An arginine projects from a helix of the target, about one turn from a glutamate, giving that part of the surface a pair of opposite charges. The target was a bacterial gamma-glutamylcyclotransferase AIG2-like domain-containing protein, and the binder was a nanobody of 122 residues. All structures and outcomes here are computational predictions, and no effect on binding was measured by experiment.

Target sequence: MNTELLFSYGTLRLPEVQRNTFGRELDGRPDAIIGYDLDYVTITDPEVVALSGSDRHPILRPSAAPDAAVSGTVFAISTAELAAADDYEVDAYRRISVPLRSGARAWVYVFAE

Starting nanobody: QVQLQESGGGLVQPGGSLRLSCSASGSIFRHAIMGWYRQALGKQRELVANIFTYGSTDYIDSVKGRFTISRDNAKNMVYLQMNSLKPEDTAVYFCNAERWILASPEGPAQYWGQGTQVTVSS

In silico complex, binder last:
Amino acid sequence: MNTELLFSYGTLRLPEVQRNTFGRELDGRPDAIIGYDLDYVTITDPEVVALSGSDRHPILRPSAAPDAAVSGTVFAISTAELAAADDYEVDAYRRISVPLRSGARAWVYVFAE
Amino acid sequence: QVQLQESGGGLVQPGGSLRLSCSASGSIFRHAIMGWYRQALGKQRELVANIFTYGSTDYIDSVKGRFTISRDNAKNMVYLQMNSLKPEDTAVYFCNAERWILASPEGPAQYWGQGTQVTVSS
């Protein structure tokens, strides 16, 4: 069984987004990314803005603060579903592996740069 | 440049049919939830139907059984077949694309056409 963990602090938590990305609704659990703060950057490249519909993009920044965490939801998905999410997400974002408060590691999408 | 373009509106008698078409750029259409909204004079714009990338659909109750949304992913087209038209269906119909960014904590990027008038008059 090929199970991947995908973490979302964003719209993937919405059933509508899940239906559109995966063709099904997902079961999620609350969790948090540890050791990071969530920040936003402004990107004005017209191609990036046109593809994403925004000039504001989330980025995760490592944080030494002892209680640094980013709350969200983790989903168990198949390897094929992870590939579908990669195809869905715009190329300006990349997937990284992060530690969760629960002790697991999960994938999360962040703006590349 | 026009990103979504509707066509197929017009004047029709009650009980008649129309087929609306919407062309979209491939970059907008890919992975978008495509939809049709309508706005009657003096009213708020309301969803009529949407269609997901995997093909599932949602309709408002007042059009179920009469309207059918479909998409052609190879041609970047979405259609609304409207049958058994009633005067209350009179409105400007707008094509919509909702593009979600999985990483974003905010709502979708939304793209709208300019609208096509549908008038159902006895």
């Amino acid at each position: 069984m090929n199970t991947e963990l995908l973490f979302s602090y964003g719209t993937l938590r919405l059933p509508e987004v899940q239906r559109n990305t995966f063709g099904r609704e997902l079961d999620g659990r609350p969790d948090a990314i540890i050791g990071y703060d969530l920040d936003y950057v402004t990107i004005t490249d017209p191609e990036v803005v046109a593809l994403s519909g925004s000039d504001r993009h989330p980025i995760l920044r490592p944080s030494a603060a002892p209680d640094a965490a980013v709350s969200g939801t983790v989903f168990a998905i198949s390897t094929a579903e992870l590939a579908a999410a990669d195809d869905y997400e715009v190329d300006a974002y990349r997937r990284i592996s992060v530690p969760l408060r629960s002790g697991a590691r999960a994938w999360v999408y962040v703006f590349a740069e | 440049q026009v990103q979504l373009q509707e066509s197929g509106g017009g004047l029709v008698q009650p009980g008649g049919s129309l087929r609306l078409s919407c062309s979209a750029s491939g970059s907008i259409f890919r992975h978008a939830i495509m939809g049709w909204y309508r706005q009657a004079l003096g009213k708020q714009r309301e969803l009529v139907a949407n269609i997901f990338t995997y093909g599932s659909t949602d309709y408002i109750d007042s059009v179920k059984g009469r309207f059918t949304i479909s998409r052609d992913n190879a041609k970047n087209m979405v259609y609304l077949q409207m049958n058994s038209l009633k005067p209350e269906d009179t409105a400007v119909y707008f094509c919509n694309a909702e593009r979600w960014i999985l990483a974003s904590p905010e709502g979708p990027a939304q793209y709208w056409g300019q609208g096509t008038q549908v008038t159902v008059s006895s």

Residues are numbered sequentially along each chain, without an antibody numbering scheme. In the starting model, the nanobody's CDR1 and CDR2 loops met the helical stretch around the target's Glu16, Arg19 and Asn20, with CDR1 also reaching Asp87 and Tyr88. CDR3 ran past the target's Thr11 and Glu89. Every swap was made in the nanobody, on the running best, which at first was the starting design.

The first trial, Ile33Phe + Asp58Pro + Tyr111Phe, was strongly disfavored by the calculation. Ile33 in CDR1 had rested against the target's Glu16 and Asn20, Asp58 in CDR2 had formed a salt bridge with its Arg19, and Tyr111 in CDR3 had hydrogen-bonded to the backbone of its Ala50. The variant could not be placed reliably on the target. Proline has no charge and phenylalanine no hydroxyl, so both polar links were probably forfeited, but the blame could not be assigned to one swap.

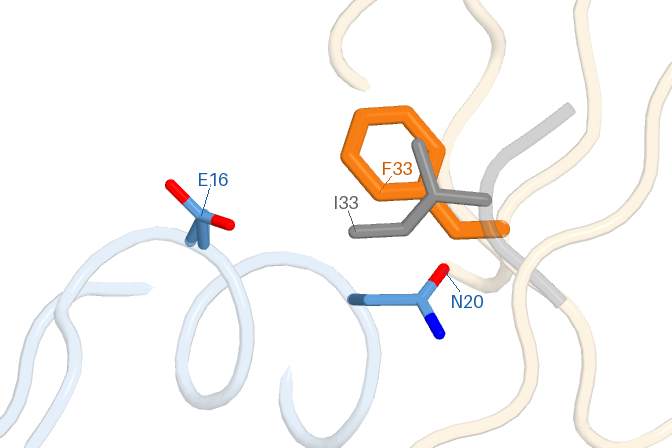
Ile33Phe is shown beside the target's Glu16 and Asn20, with the old side chain gray, the new one orange and target residues blue. Here and below, any dashes link polar atoms that lie close in one sampled model; the text counts only contacts that most of the models share.

Asp58Tyr, tried alone, ranked far lower than the running best. Again the model found no dependable binding position. Tyrosine can form hydrogen bonds, but it is bulky and neutral, and cannot replace a carboxylate opposite the target's Arg19. This single swap suggested that the salt bridge helped to fix the nanobody in place.

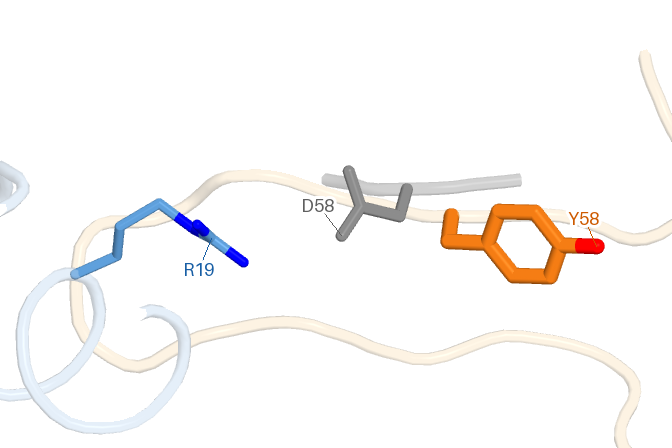
Asp58Tyr is shown with the target's Arg19.

The calculation heavily disfavored Asp58Gly + Leu102Ser + Glu106Asp, and left the placement of the nanobody uncertain. Besides removing the charge at 58, the trial put a small polar residue in place of CDR3's Leu102, which had nestled among the target's Thr21, Ala85, Tyr88 and Glu89 and hydrogen-bonded to Glu89 through its backbone. Glu106 had only grazed the target's Thr11, so the other two swaps were the likelier causes.

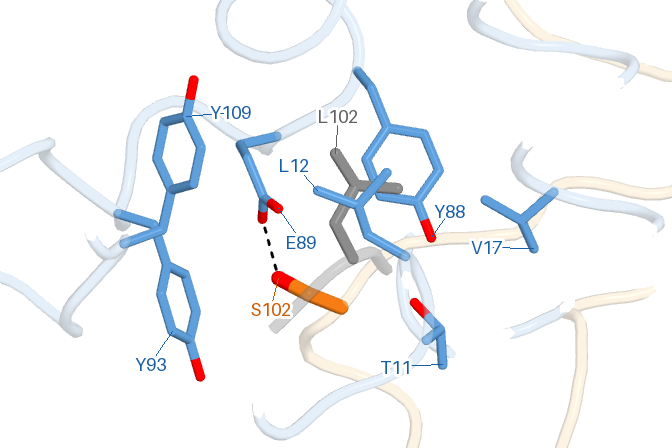
Leu102Ser is shown among the target's Thr11, Leu12, Val17, Tyr88, Glu89, Tyr93 and Tyr109.

Arg99Asn + Leu102Gly also ranked far lower. No trustworthy complex emerged, even though Asp58 was intact. Arg99 in CDR3 had donated a hydrogen bond to the backbone of the target's Tyr88, which the shorter asparagine might not reach. Glycine at 102 would leave the leucine's space empty and make the loop more flexible. Either change could have contributed.

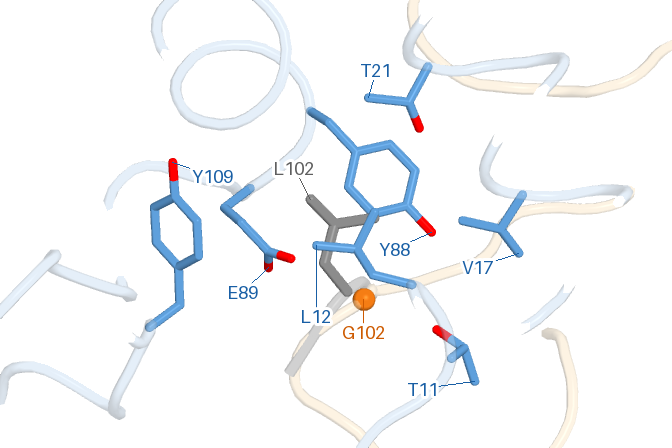
Leu102Gly is shown among the target's Thr11, Leu12, Val17, Thr21, Tyr88, Glu89 and Tyr109.

With Thr53Glu + Ile101Lys + Ser104Tyr, the design ranked lower. In CDR2, Thr53 had both touched and hydrogen-bonded to the target's Asn20, whereas glutamate kept only the bond made by its own backbone. In CDR3, lysine lost the contacts of Ile101 with the target's Val90 and Tyr93, nonpolar neighbors ill suited to a charge. Tyr104 gained contacts with the target's Ser54, Arg56, His57 and Tyr93, but the nanobody's His31 and Arg99 lost their links to Asp87 and Tyr88, respectively. The gains apparently did not cover the losses.

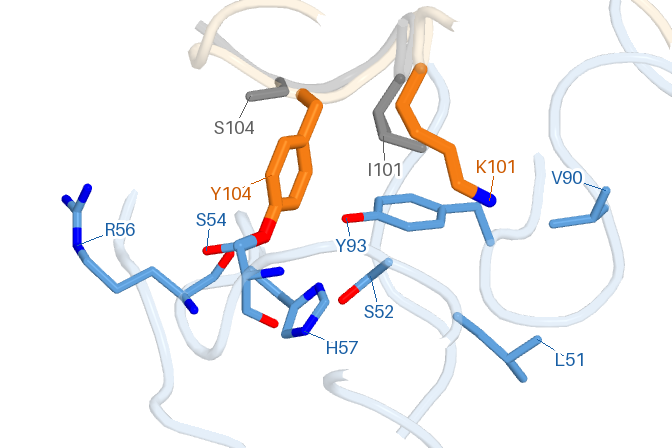
Ser104Tyr and Ile101Lys are shown with the target's Leu51, Ser52, Ser54, Arg56, His57, Val90 and Tyr93.

Glu98Arg + Leu102Met was favored by the calculation and became the running best. Glu98 in CDR3 had sat close to the like charge of the target's Glu16, and arginine turned that repulsion into a salt bridge. Met102 stayed against the target's Ala85, Tyr88 and Glu89, gave up Thr21 and reached Leu12 and Tyr109, while its backbone gained hydrogen bonds to Thr11 and Leu12. A flexible hydrophobic chain may have let the loop settle more closely, although this trial did not separate the two swaps.

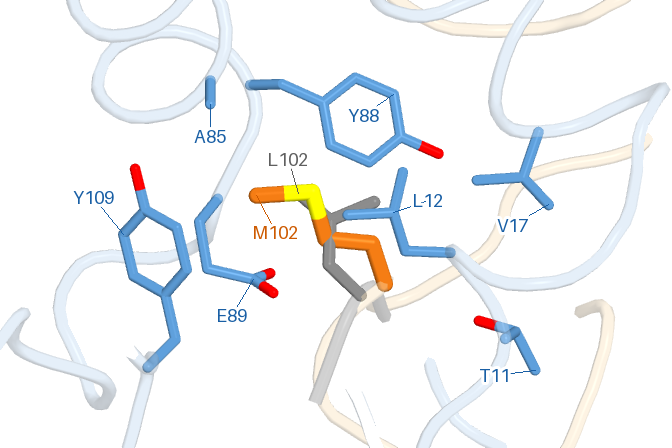
Leu102Met is shown among the target's Thr11, Leu12, Val17, Ala85, Tyr88, Glu89 and Tyr109.

Ile33Ser + Ser56Gly fell far down the ranking. Serine at 33 only brushed the target's Glu16 and Asn20, against which isoleucine had fitted, and glycine at 56 in CDR2 lost the hydrogen bond to Arg19. The nanobody's Trp100 also slipped away from the target's Leu14. Shrinking both side chains probably left this helix poorly covered.

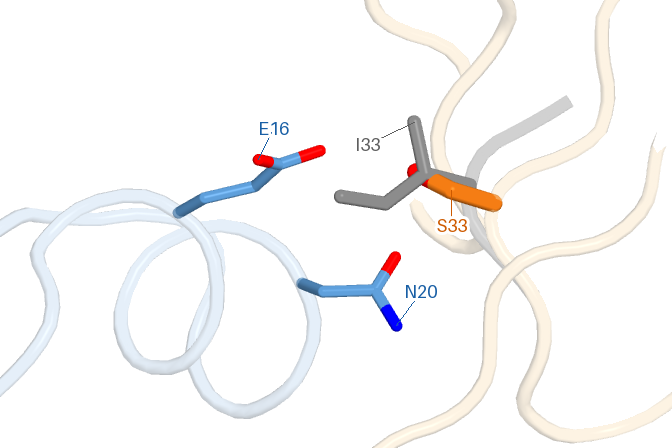
Ile33Ser is shown beside the target's Glu16 and Asn20.

The next trial, Ala32Glu + Arg99Tyr + Tyr111Arg, was disfavored. Position 32 in CDR1 remained at the fringe of the target's Asn20. Tyr99 preserved the hydrogen bond to the backbone of the target's Tyr88 and added contacts with Leu51, Tyr88 and Val90. Arg111 lost the tyrosine's faint contact with the target's Ala50 and Leu51, and the nanobody's Ile101 parted from Leu51. These mixed changes did not clearly explain the result.

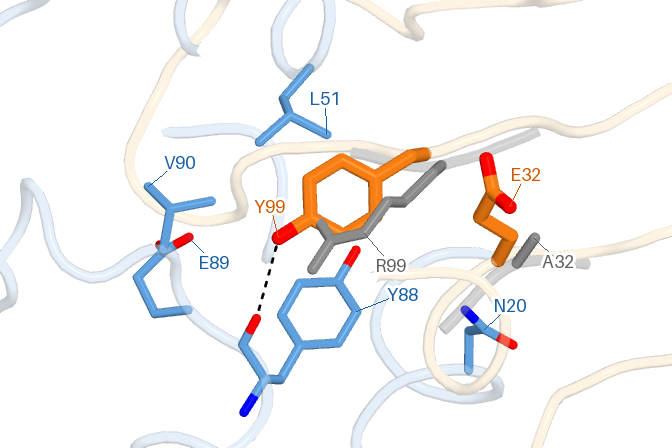
Arg99Tyr and Ala32Glu are shown with the target's Asn20, Leu51, Tyr88, Glu89 and Val90.

On its own, Arg98Gly ranked lower than the running best. The salt bridge with the target's Glu16 disappeared, and glycine made no lasting contact in its place. Since glycine carries no repelling charge, the comparison suggested that arginine offered something beyond the mere removal of the original glutamate.

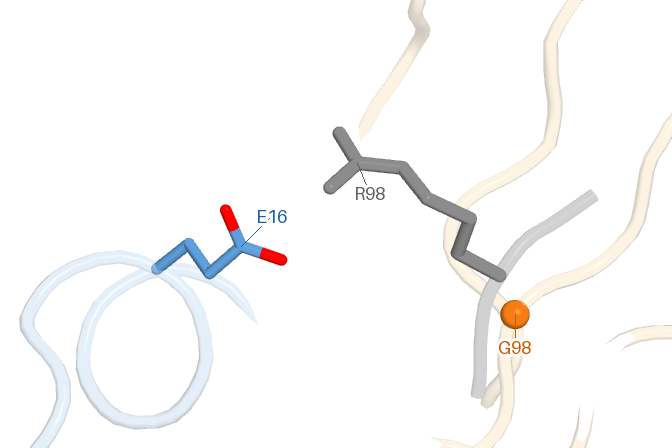
Arg98Gly is shown with the target's Glu16.

The calculation disfavored Arg98Asp + Gly107Thr. Aspartate once more set a negative charge beside the target's Glu16. Further along CDR3, threonine lost the main-chain hydrogen bond between Gly107 and the target's Ser52, perhaps because the loop needed glycine's freedom to bend there. Nearby contacts with the target's Leu51 and Ser54 went too, although Tyr111 regained its bond to Ala50. Both swaps plausibly carried a cost.

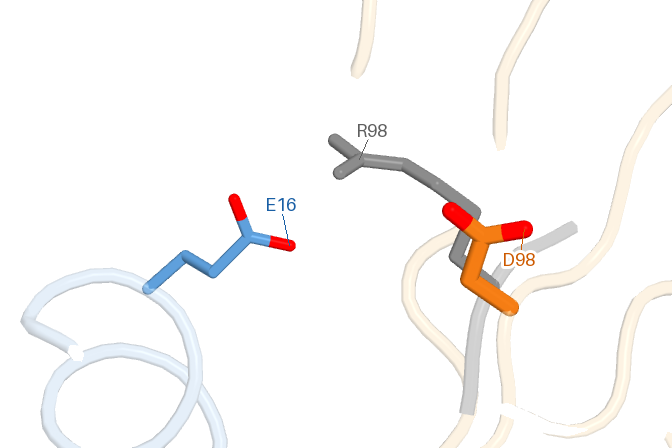
Arg98Asp is shown with the target's Glu16.

Phe52Trp + Ser56Asp + Tyr111Ile ranked lower as well. Tryptophan in CDR2 covered the same target residues as phenylalanine, Glu16, Arg19 and Asn20, and Asp56 turned a hydrogen bond with Arg19 into a salt bridge. Ile111 made no persistent contact. Meanwhile, the nanobody's Thr53 lost its backbone bond to the target's Asn20, Tyr54 lost contact with that same residue, and Trp100 left Leu14. The larger ring may have displaced its neighbors, and the added salt bridge did not rescue the combination.

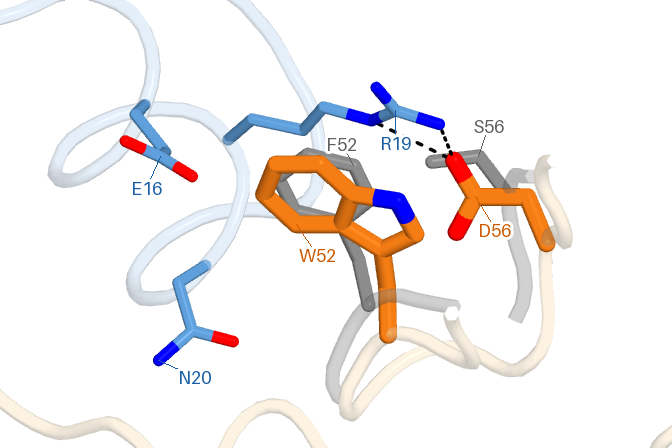
Phe52Trp and Ser56Asp are shown with the target's Glu16, Arg19 and Asn20.

Asp58Val + Arg99Lys + Met102Phe was disfavored by a wide margin. Valine abandoned the target's Arg19, and the nanobody's Ser56 lost its bond to that residue too. Lys99 leaned on the target's Leu51 instead of bonding to Tyr88. Phe102 added contacts with the target's Val17 and Thr21 but lost the main-chain bond to Leu12. The release of Arg19 agreed with the earlier swaps at 58, so the result said little about phenylalanine itself.

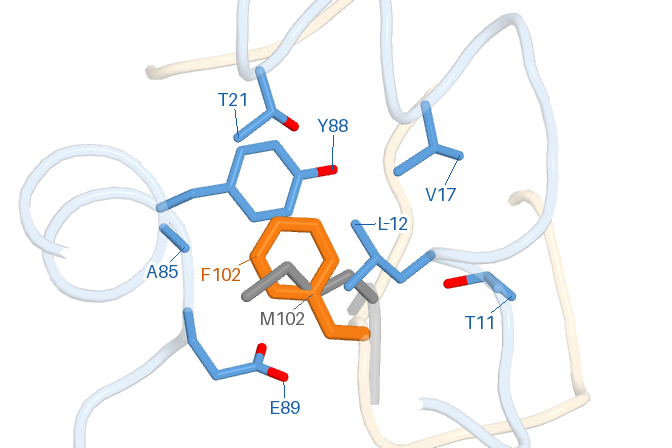
Met102Phe is shown among the target's Thr11, Leu12, Val17, Thr21, Ala85, Tyr88 and Glu89.

Phe52Trp + Arg99Asn ranked below the running best. Tryptophan again reached no new target residue, and Asn99 traded the bond to the target's Tyr88 for contact with Leu51. CDR3 gained links to the target's Ala50, Leu51 and Ser52, but Arg30 and His31 in CDR1 both let go of Asp87. The nanobody seemed to have shifted at CDR1's expense, though neither swap could be singled out.

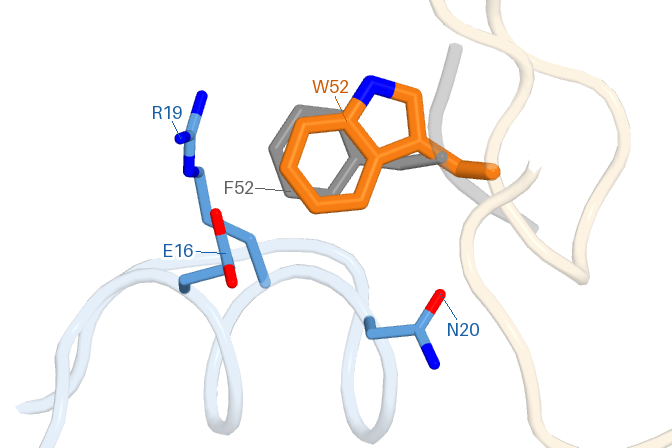
Phe52Trp is shown with the target's Glu16, Arg19 and Asn20.

The single swap Trp100Tyr ranked higher and was carried forward. Tyrosine at this CDR3 position retained the contacts with the target's Thr11, Leu14 and Val17 and the backbone bond to Tyr88. It also touched Glu16 and hydrogen-bonded to it, while Tyr111 recovered its bond to the target's Ala50. A ring tipped with a hydroxyl appeared well matched to a hydrophobic patch bordered by a carboxylate.

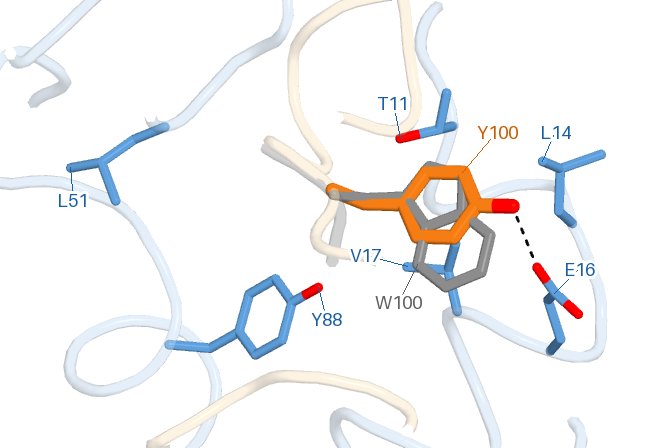
Trp100Tyr is shown with the target's Thr11, Leu14, Glu16, Val17, Leu51 and Tyr88.

Thr53Gln + Tyr54Leu + Gln110Asp was favored and became the new running best. Gln53 kept the backbone bond to the target's Asn20 and lay against it, without threonine's side-chain bond. Leu54 touched only the target's Phe22, whereas tyrosine had spanned Asn20 to Gly23 and bonded to the backbone of Thr21. Position 110 in CDR3 had no stable contact before or after. Elsewhere, the nanobody's Ser104 and Gly107 gained hydrogen bonds to the target's His57 and Ser52, respectively, and Tyr100 lost its bond to Tyr88. The local contacts did not account for the improvement, which may have reflected a better seating of CDR3.

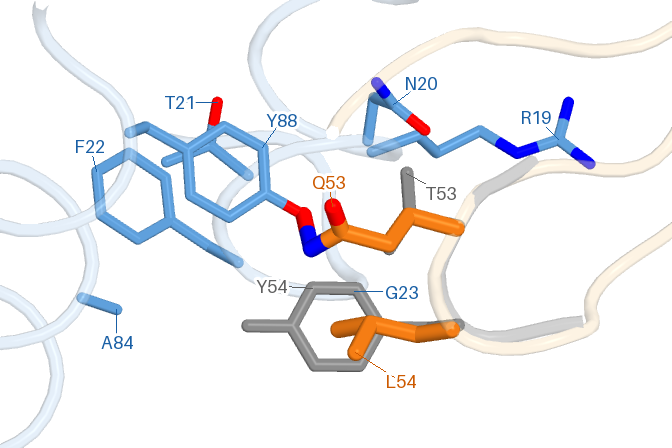
Tyr54Leu and Thr53Gln are shown with the target's Arg19, Asn20, Thr21, Phe22, Gly23, Ala84 and Tyr88.

Ile101Tyr + Met102Asn + Pro105Trp ranked far lower. Tyr101 lost the isoleucine's contacts with the target's Val48, Val90 and Tyr93 and its backbone bond to Thr11. Asn102 gave up methionine's place among the target's Leu12, Ala85, Tyr88 and Tyr109, and Trp105 kept the target's Pro58 but lost Gly10. The nanobody's Ser104 also lost its bonds to Thr11. Two bulkier residues flanking a polar one probably unseated this stretch of CDR3.

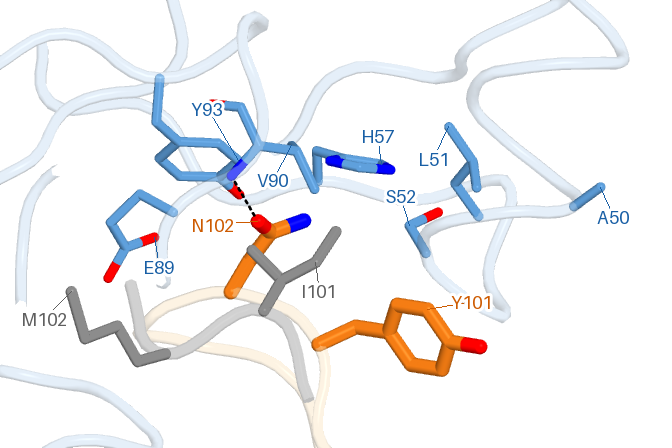
Met102Asn and Ile101Tyr are shown with the target's Ala50, Leu51, Ser52, His57, Glu89, Val90 and Tyr93.

The best design overall carried Thr53Gln + Tyr54Leu + Glu98Arg + Trp100Tyr + Leu102Met + Gln110Asp. It ranked far higher than the starting design, and its interface was predicted with confidence.

Final nanobody: QVQLQESGGGLVQPGGSLRLSCSASGSIFRHAIMGWYRQALGKQRELVANIFQLGSTDYIDSVKGRFTISRDNAKNMVYLQMNSLKPEDTAVYFCNARRYIMASPEGPADYWGQGTQVTVSS

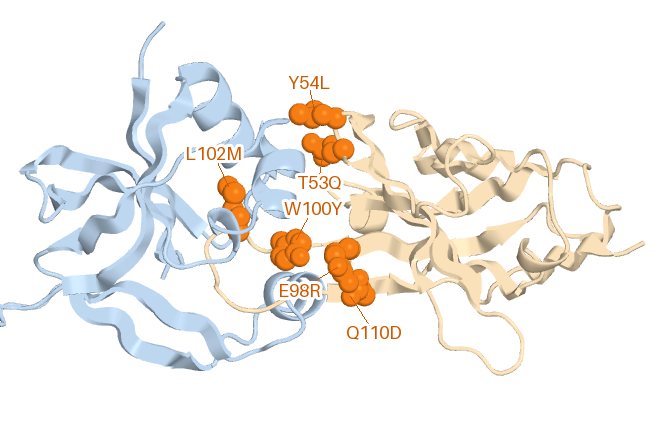
The whole final complex is shown with the target pale blue, the binder pale orange and the side chains that differ from the start as orange spheres.

For this target, the predictions favored a binder that answered both charges on the helix, with aspartate at 58 facing the target's Arg19 and arginine at 98 facing its Glu16. The clearest evidence, from single swaps, concerned these two positions and tyrosine at 100, which combined nonpolar contact with a hydrogen bond to Glu16. Combined swaps pointed to hydrophobic side chains at 101 and 102, with isoleucine and methionine in the best design, and to a CDR3 backbone able to bond with the target's Thr11, Leu12, Ser52 and Glu89. The favored designs also kept Ile33, Phe52 and Ser56 against the helix, Arg30 and His31 at the target's Asp87, and Arg99 and Gly107 in CDR3. The predictions argued against losing the charge at 58 or placing an acid at 98 and, less directly, against small or polar residues at 102, shrinking 33 and 56 together, or enlarging the ring at 52. New contacts in one place often failed to pay off when established ones were lost elsewhere.